# Editing a minibinder against an Allobaculum HTH protein

The target is a helix-turn-helix (HTH) domain-containing protein from Allobaculum, possibly just one domain of it.

Target sequence: MNRNRFSEEQMTALAANPYTKAVFPTTIKFTDEFKAEFLRLYNQGCFPREIFVKLGYDPKIIGESRMSNTAYLISQSRKRHVIKEMKWPDWKAKSGHCAKSSIR

Starting binder, 75 residues: SDYSMFEMADLFLRYAPFMTEKQANEFIDLVAEKVKNKSRKERAFAYKTMIRVAEDNGKKKIARRLKRLLKKVLA

Computed backbone of the complex, before any changes:
């Protein structure tokens, strides 16, 4: 079954979000405002799923593959000057990521 | 670590430019363990995502290893 297709109901819900530029059965296009805010949160260390939720999207509708691909495409279209200063050991501490709800 | 496979793929995207070959191989070992019980489609997604990142960063040996892992998933 084609799980990358949006139903009519899903397209209606997606189109209602002001960050959505256009939606079609197999693709969604985001506004420049979405891309700028996505990148801002991404550079703070938020994971793609968290960013989509913060910007008003349902991860079950978008799908994990689209969320990951969006992060890839947005990060490739912009210079990642901040990443140059990050070091390999820091990723294990989850520094700078959006909070998981499991903070003690 | 408690990262999901999707979070691990994103960490690879972020940190690949700074990884040594040894560190990248260790990261692949962690991903392989994380996805061992996932569906064929989910395992393929993880390796495909990491392959393009490795290639973007000129990590030829890493990309070859990931392609072999993907081939096993798709076999």
């Amino acid at each position: 079954m084609n799980r990358n297709r949006f139903s009519e109901e899903q397209m209606t819900a997606l189109a209602a979000n002001p960050y959505t530029k256009a939606v079609f059965p197999t693709t969604i296009k985001f506004t420049d405002e979405f891309k700028a805010e996505f990148l801002r949160l991404y550079n703070q260390g938020c994971f793609p799923r968290e960013i989509f939720v913060k910007l008003g999207y349902d991860p079950k509708i978008i799908g994990e593959s689209r969320m990951s691909n969006t992060a890839y495409l947005i990060s490739q279209s912009r210079k990642r000057h901040v990443i140059k200063e990050m070091k390999w050991p820091d990723w294990k501490a989850k520094s700078g990521h959006c909070a998981k709800s499991s903070i003690r | 670590s408690d990262y999901s496979m999707f979070e691990m793929a994103d960490l690879f995207l972020r940190y690949a430019p700074f990884m040594t070959e040894k560190q990248a191989n260790e990261f692949i070992d962690l991903v392989a363990e994380k996805v061992k019980n996932k569906s064929r489609k989910e395992r393929a997604f993880a390796y495909k995502t990491m392959i393009r990142v490795a290639e973007d960063n000129g990590k030829k040996k890493i990309a070859r290893r990931l392609k072999r892992l993907l081939k096993k998933v798709l076999a």

The site spans a helical region of the target, roughly Y42 to Q76, and a long loop from R80 to S95. All structures and binding effects here are computed, so however plausible they look, none has been measured. Each round edits the best design so far, called the reference, and is compared with it.

## Round 1: position 11

L to M at position 11: a much worse predicted binder. In the binder's first helix, L11 rests against target F47 and W91, whereas the variant has no reliable pose. Branched leucine may fit these rings better than flexible methionine.

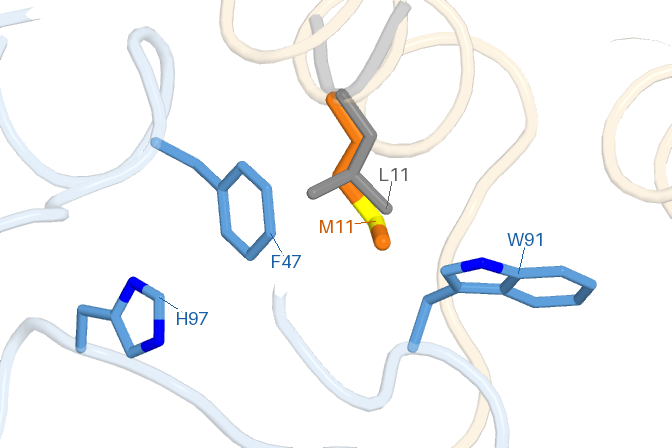
The L to M edit at position 11, with the old side chain gray, the new one orange, and target F47, W91 and H97 blue. Each close-up shows one of several predicted models, with close polar atoms joined by dashes; the text follows the consensus of the predictions, so the two can differ.

## Round 2: position 52

Due to R to L at position 52, the modelled interaction is badly undermined. From the third helix, R52 hydrogen-bonds to target N69 and lies against Y72. The variant cannot be placed confidently, perhaps because leucine cannot make that bond.

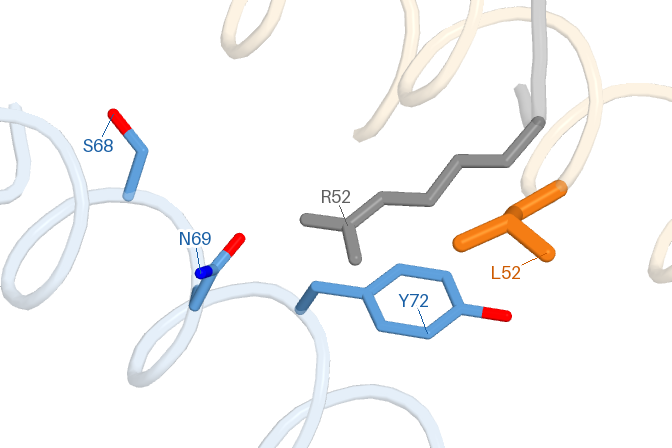
R to L at position 52, near target S68, N69 and Y72.

## Round 3: position 7

Versus the reference, the variant with E to Y at position 7 is predicted to be the weaker binder. First-helix E7 touches target F47 and forms a salt bridge with K94, despite sitting near the target's acidic E50. Tyrosine leaves the pose uncertain, suggesting that the bridge outweighs that repulsion.

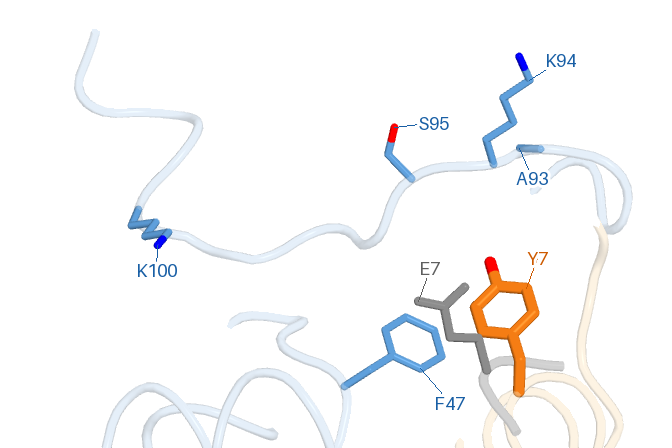
E to Y at position 7, near target F47 and K94.

## Round 4: position 6

The short version for F to H at position 6: worse predicted binding. F6, in the first helix, leans on target E64, while histidine yields no dependable pose. A smaller, more polar ring may cover this patch less well.

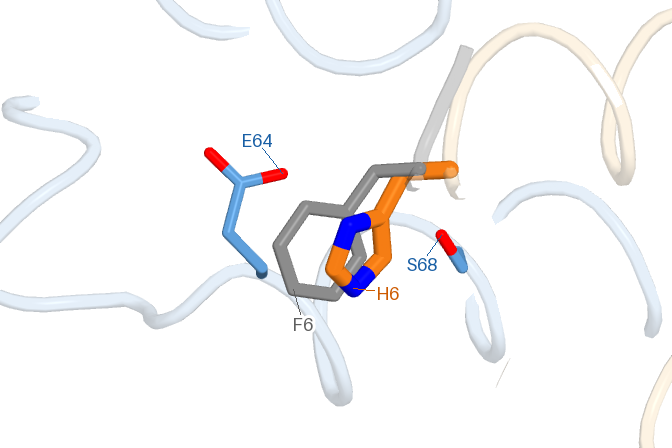
F to H at position 6, near target E64 and S68.

## Round 5: position 3

Predicted affinity for Y to E at position 3 goes down sharply. In the binder's N-terminal loop, Y3 nestles against target F47, W91 and K94 and hydrogen-bonds to the backbone of the latter two. The variant's placement is unresolved, plausibly because glutamate cannot replace a ring among these aromatics.

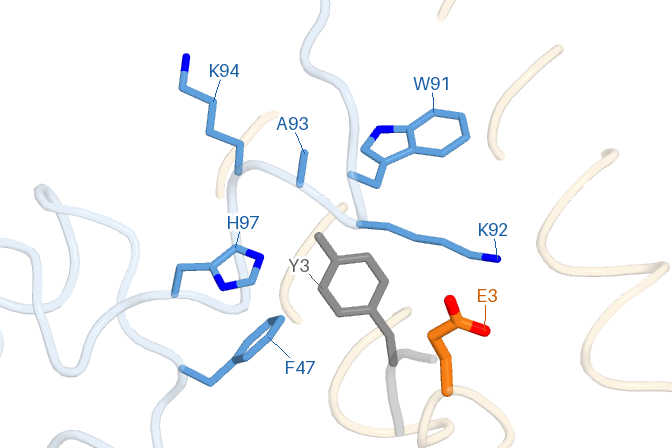
Y to E at position 3, near target F47, W91 and K94.

## Round 6: position 2

Think of D to A at position 2 as a predicted upgrade to binding. This loop aspartate has no persistent target contact, and alanine only grazes target W91, K92 and K94. Binder Y15 gains target P89, while Y3 loses its hydrogen bonds to the target backbone and F27 leaves W88. These mixed changes don't clearly explain the gain. The variant becomes the reference.

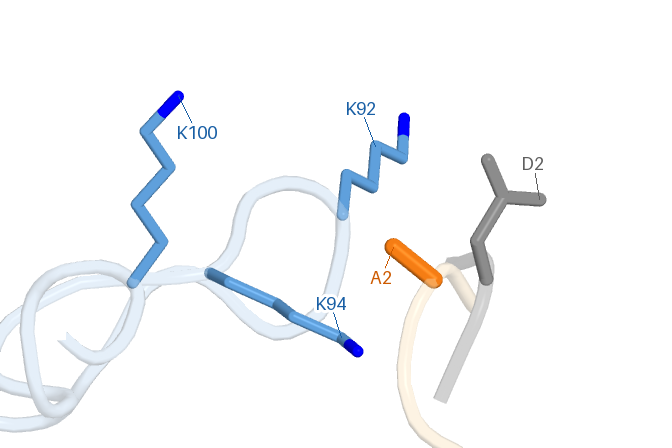
D to A at position 2, near target K92, K94 and K100.

## Round 7: position 53

V to I at position 53: a far worse binder in the model. Third-helix V53 meets target Y72, but isoleucine keeps no stable target contact. Although binder A2 settles against target K94, the extra carbon seems to spoil a close fit.

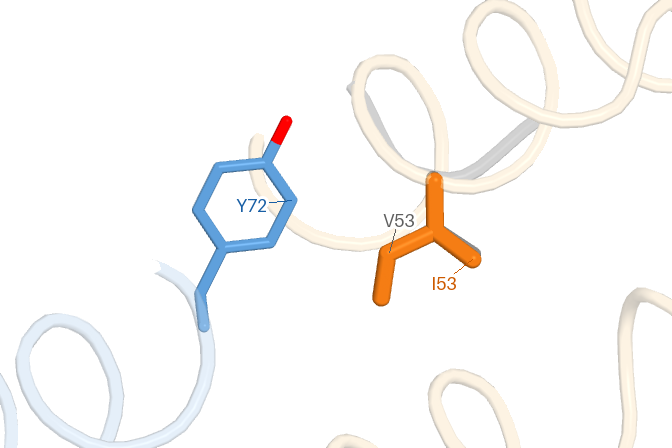
V to I at position 53, near target Y72.

## Round 8: position 30

With L to R at position 30, the predicted interaction is essentially undisturbed. Both side chains reach target W91 from the second helix, but arginine also puts its charge near target K92. Binder Y15 and F27 gain target W88, while L11 loses W91. Gains and losses may cancel, and the reference stays.

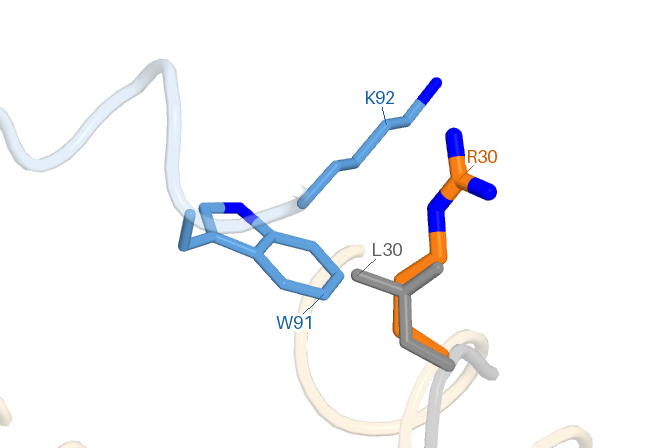
L to R at position 30, near target W91 and K92.

## Round 9: position 6

Versus the reference, now carrying A2, the variant with F to H at position 6 is predicted to be much the weaker binder. Histidine still touches target E64, but binder F18 loses target M86 and binder D56 loses its hydrogen bond to Q76. The ring swap may shift how the whole binder sits.

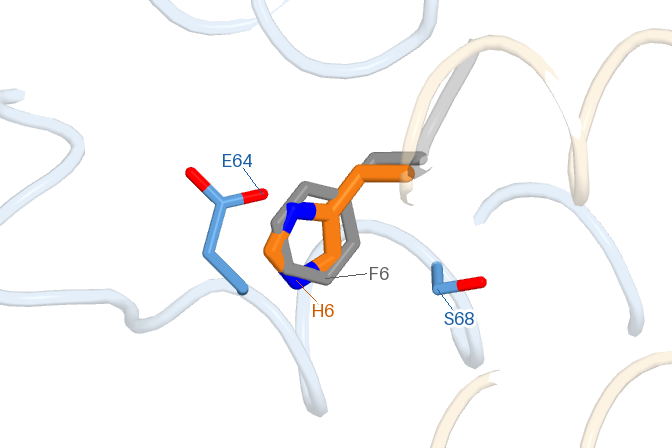
F to H at position 6, near target E64 and S68.

## Round 10: position 45

The short version for F to T at position 45: far worse computed binding. Third-helix F45 covers target S65 and S68, which threonine appears too short to reach. Binder D56 also loses its bond to target Q76. Binder A2 gains target K94 and binder K41 moves away from the like-charged target R3, evidently without compensating.

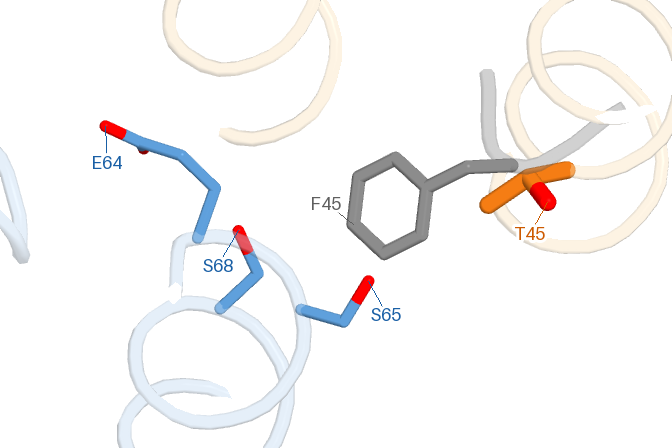
F to T at position 45, near target E64, S65 and S68.

## Round 11: position 52

Predicted affinity for R to L at position 52 falls steeply on this reference too. Arginine's contacts with target N69 and Y72 again give way to an uncertain pose, consistent with a need for a long hydrogen-bond donor.

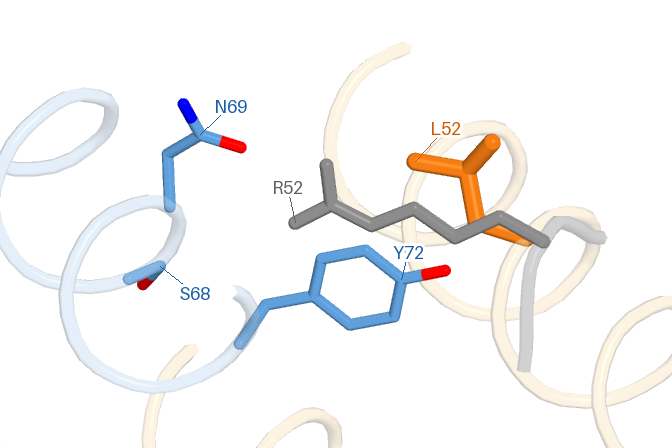
R to L at position 52, near target S68, N69 and Y72.

## Round 12: position 7

Think of E to R at position 7 as a major predicted downgrade. Arginine might seem to suit target E50, but it cannot keep glutamate's salt bridge with K94, and no trustworthy pose emerges. As with tyrosine, losing the acid is the likely problem.

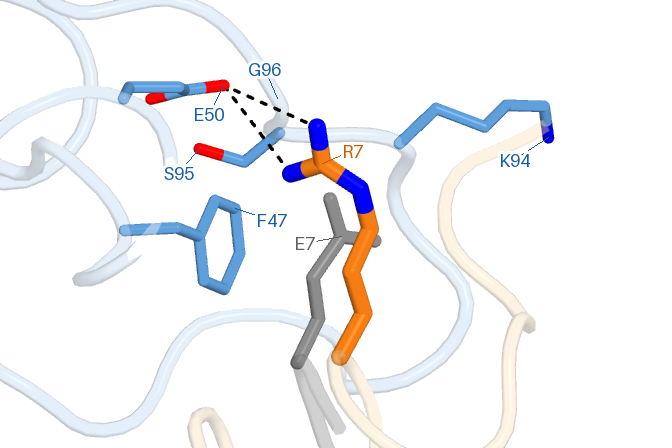
E to R at position 7, near target F47, E50 and K94.

## Round 13: position 18

F to A at position 18: a better predicted binder. At the end of the first helix, F18 contacts target I83 and M86, whereas alanine sits against K84, E85 and M86. Binder P17 gains target V82, M19 gains M86, and K41 no longer sits near target R3. Removing the ring may let the target loop lie closer. This variant is the new reference.

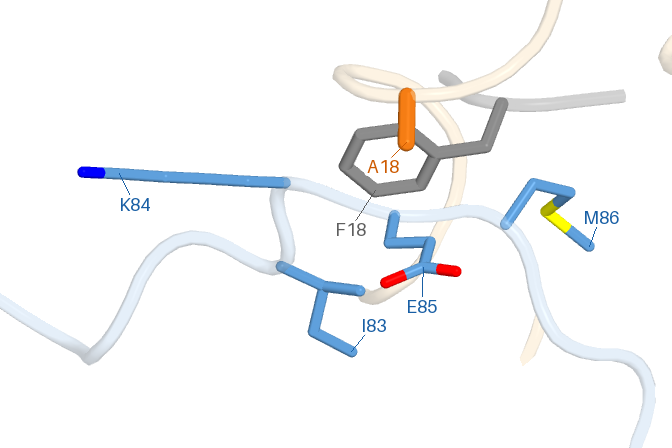
F to A at position 18, near target I83, K84, E85 and M86.

## Round 14: position 30

Due to L to R at position 30, the modelled interaction is reinforced. Arginine keeps leucine's contact with target W91, and binder M8 now joins it there. Arginine can lie favorably across a tryptophan ring, and the repulsion from target K92 seen in round 8 is absent, which may explain the different result with A18 present. The edit is carried forward.

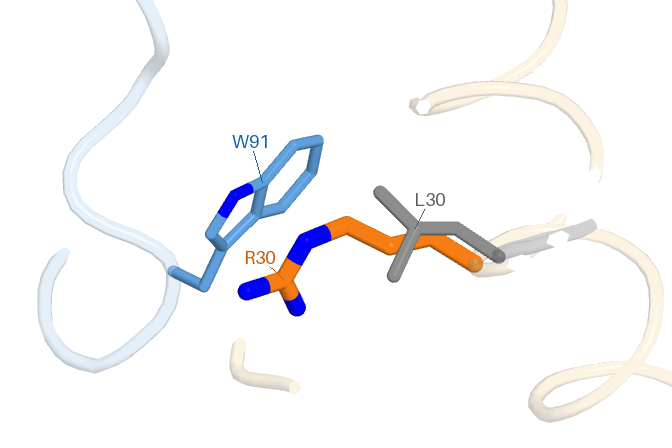
L to R at position 30, near target W91.

## Round 15: position 8

Versus the reference, the variant with M to F at position 8 is expected to be the weaker binder. Either residue touches target W91 from the first helix, but with phenylalanine, binder Y3 loses its own W91 contact. The rigid ring may crowd a shared surface.

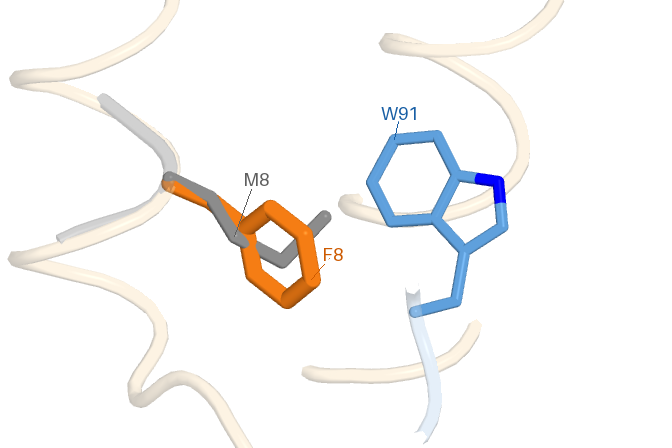
M to F at position 8, near target W91.

## Round 16: position 6

The short version for F to L at position 6: much worse predicted binding. Leucine keeps target E64 and adds M67 and S68, while binder E7 ends up near the target's like-charged E50. The added contacts apparently cannot substitute for phenylalanine's shape.

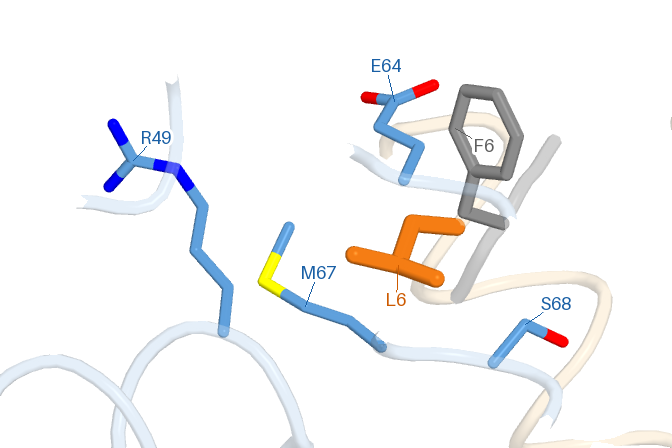
F to L at position 6, near target E64, M67 and S68.

## Round 17: position 14

Predicted affinity for R to S at position 14 goes down heavily. First-helix R14 hydrogen-bonds to the backbone of target Y42 and C46 and rests against Y42 and G45. The variant has no well-defined pose, presumably because serine cannot span that distance.

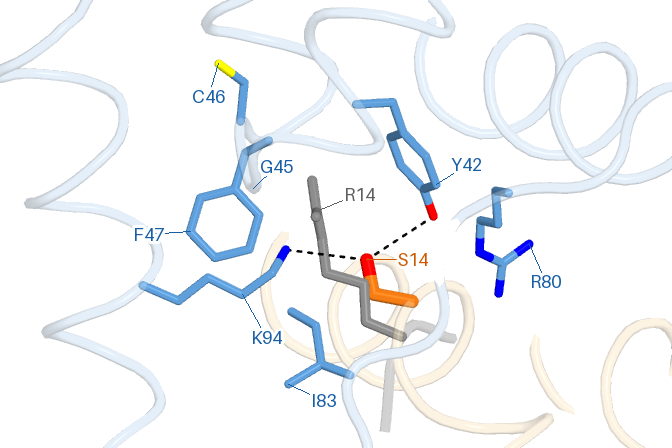
R to S at position 14, near target Y42, G45 and C46.

## Round 18: position 6

Think of F to M at position 6 as a downgrade to predicted binding. Methionine touches target E64 just as phenylalanine does, so the contacts don't explain the loss. Alongside histidine and leucine, it suggests a preference for a large, flat, nonpolar side chain.

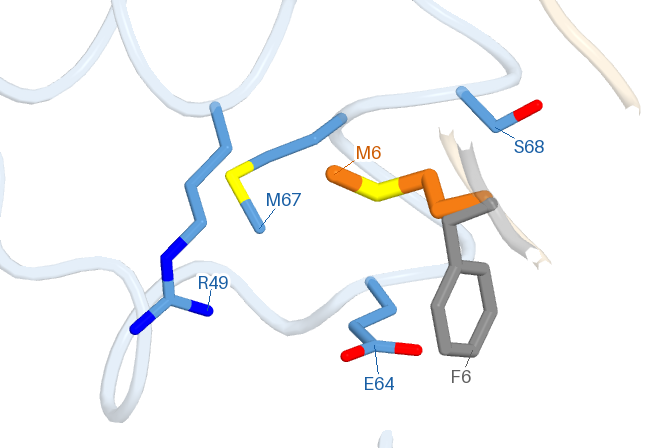
F to M at position 6, near target E64, M67 and S68.

## Round 19: position 52

R to L at position 52: a far worse predicted binder once more. This time leucine is placed against target Y72, but the N69 hydrogen bond is gone. Binder Y3 trades its bond to the target S95 backbone for one to H97, A2 gains K92, and A18 loses M86. Touching Y72 alone seems insufficient.

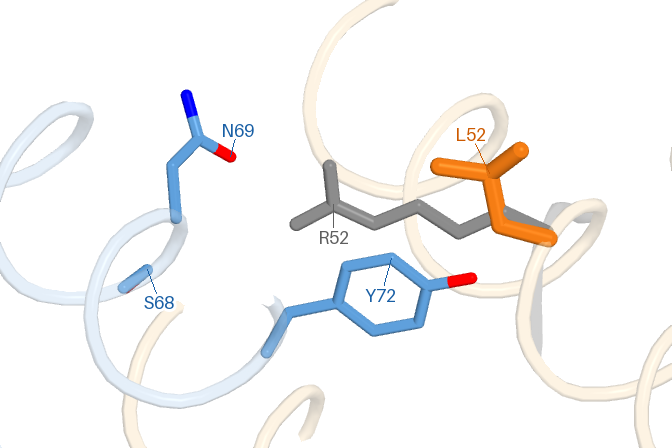
R to L at position 52, near target S68, N69 and Y72.

## What this target wants from a binder

The best design comes from round 14 and combines D to A at position 2, F to A at position 18 and L to R at position 30. It is predicted to bind far better than the start, with a confidently modelled interface.

Final binder: SAYSMFEMADLFLRYAPAMTEKQANEFIDRVAEKVKNKSRKERAFAYKTMIRVAEDNGKKKIARRLKRLLKKVLA

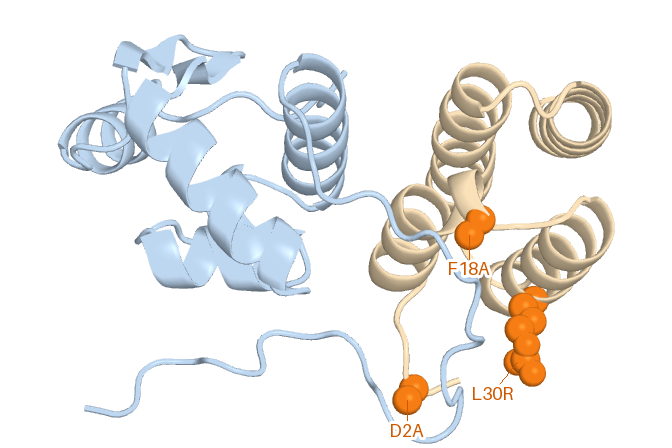
The final complex, with the target pale blue, the binder pale orange, and side chains that differ from the start as orange spheres.

The predictions favor long, charged side chains where they meet specific partners: binder R14 at the target's Y42 and C46 backbone, R52 at N69, and E7 at K94. Binder D10 and D56 also hydrogen-bond to the target, at Y42 and at Y72 and Q76 respectively, but neither is tested.

For packing, they favor binder Y3 and L11 around target F47, flexible M8 at W91, F6 at E64, F45 over S65 and S68, and compact V53 at Y72. Beside the target's long loop, they prefer alanine at binder positions 2 and 18. Arginine at position 30 helps only in the design that already has A18.

The models argue against removing those charged anchors, replacing the rings at positions 3, 6 and 45, or adding bulk at 8 and 53. Even conservative swaps such as L to M or V to I can carry a large predicted cost.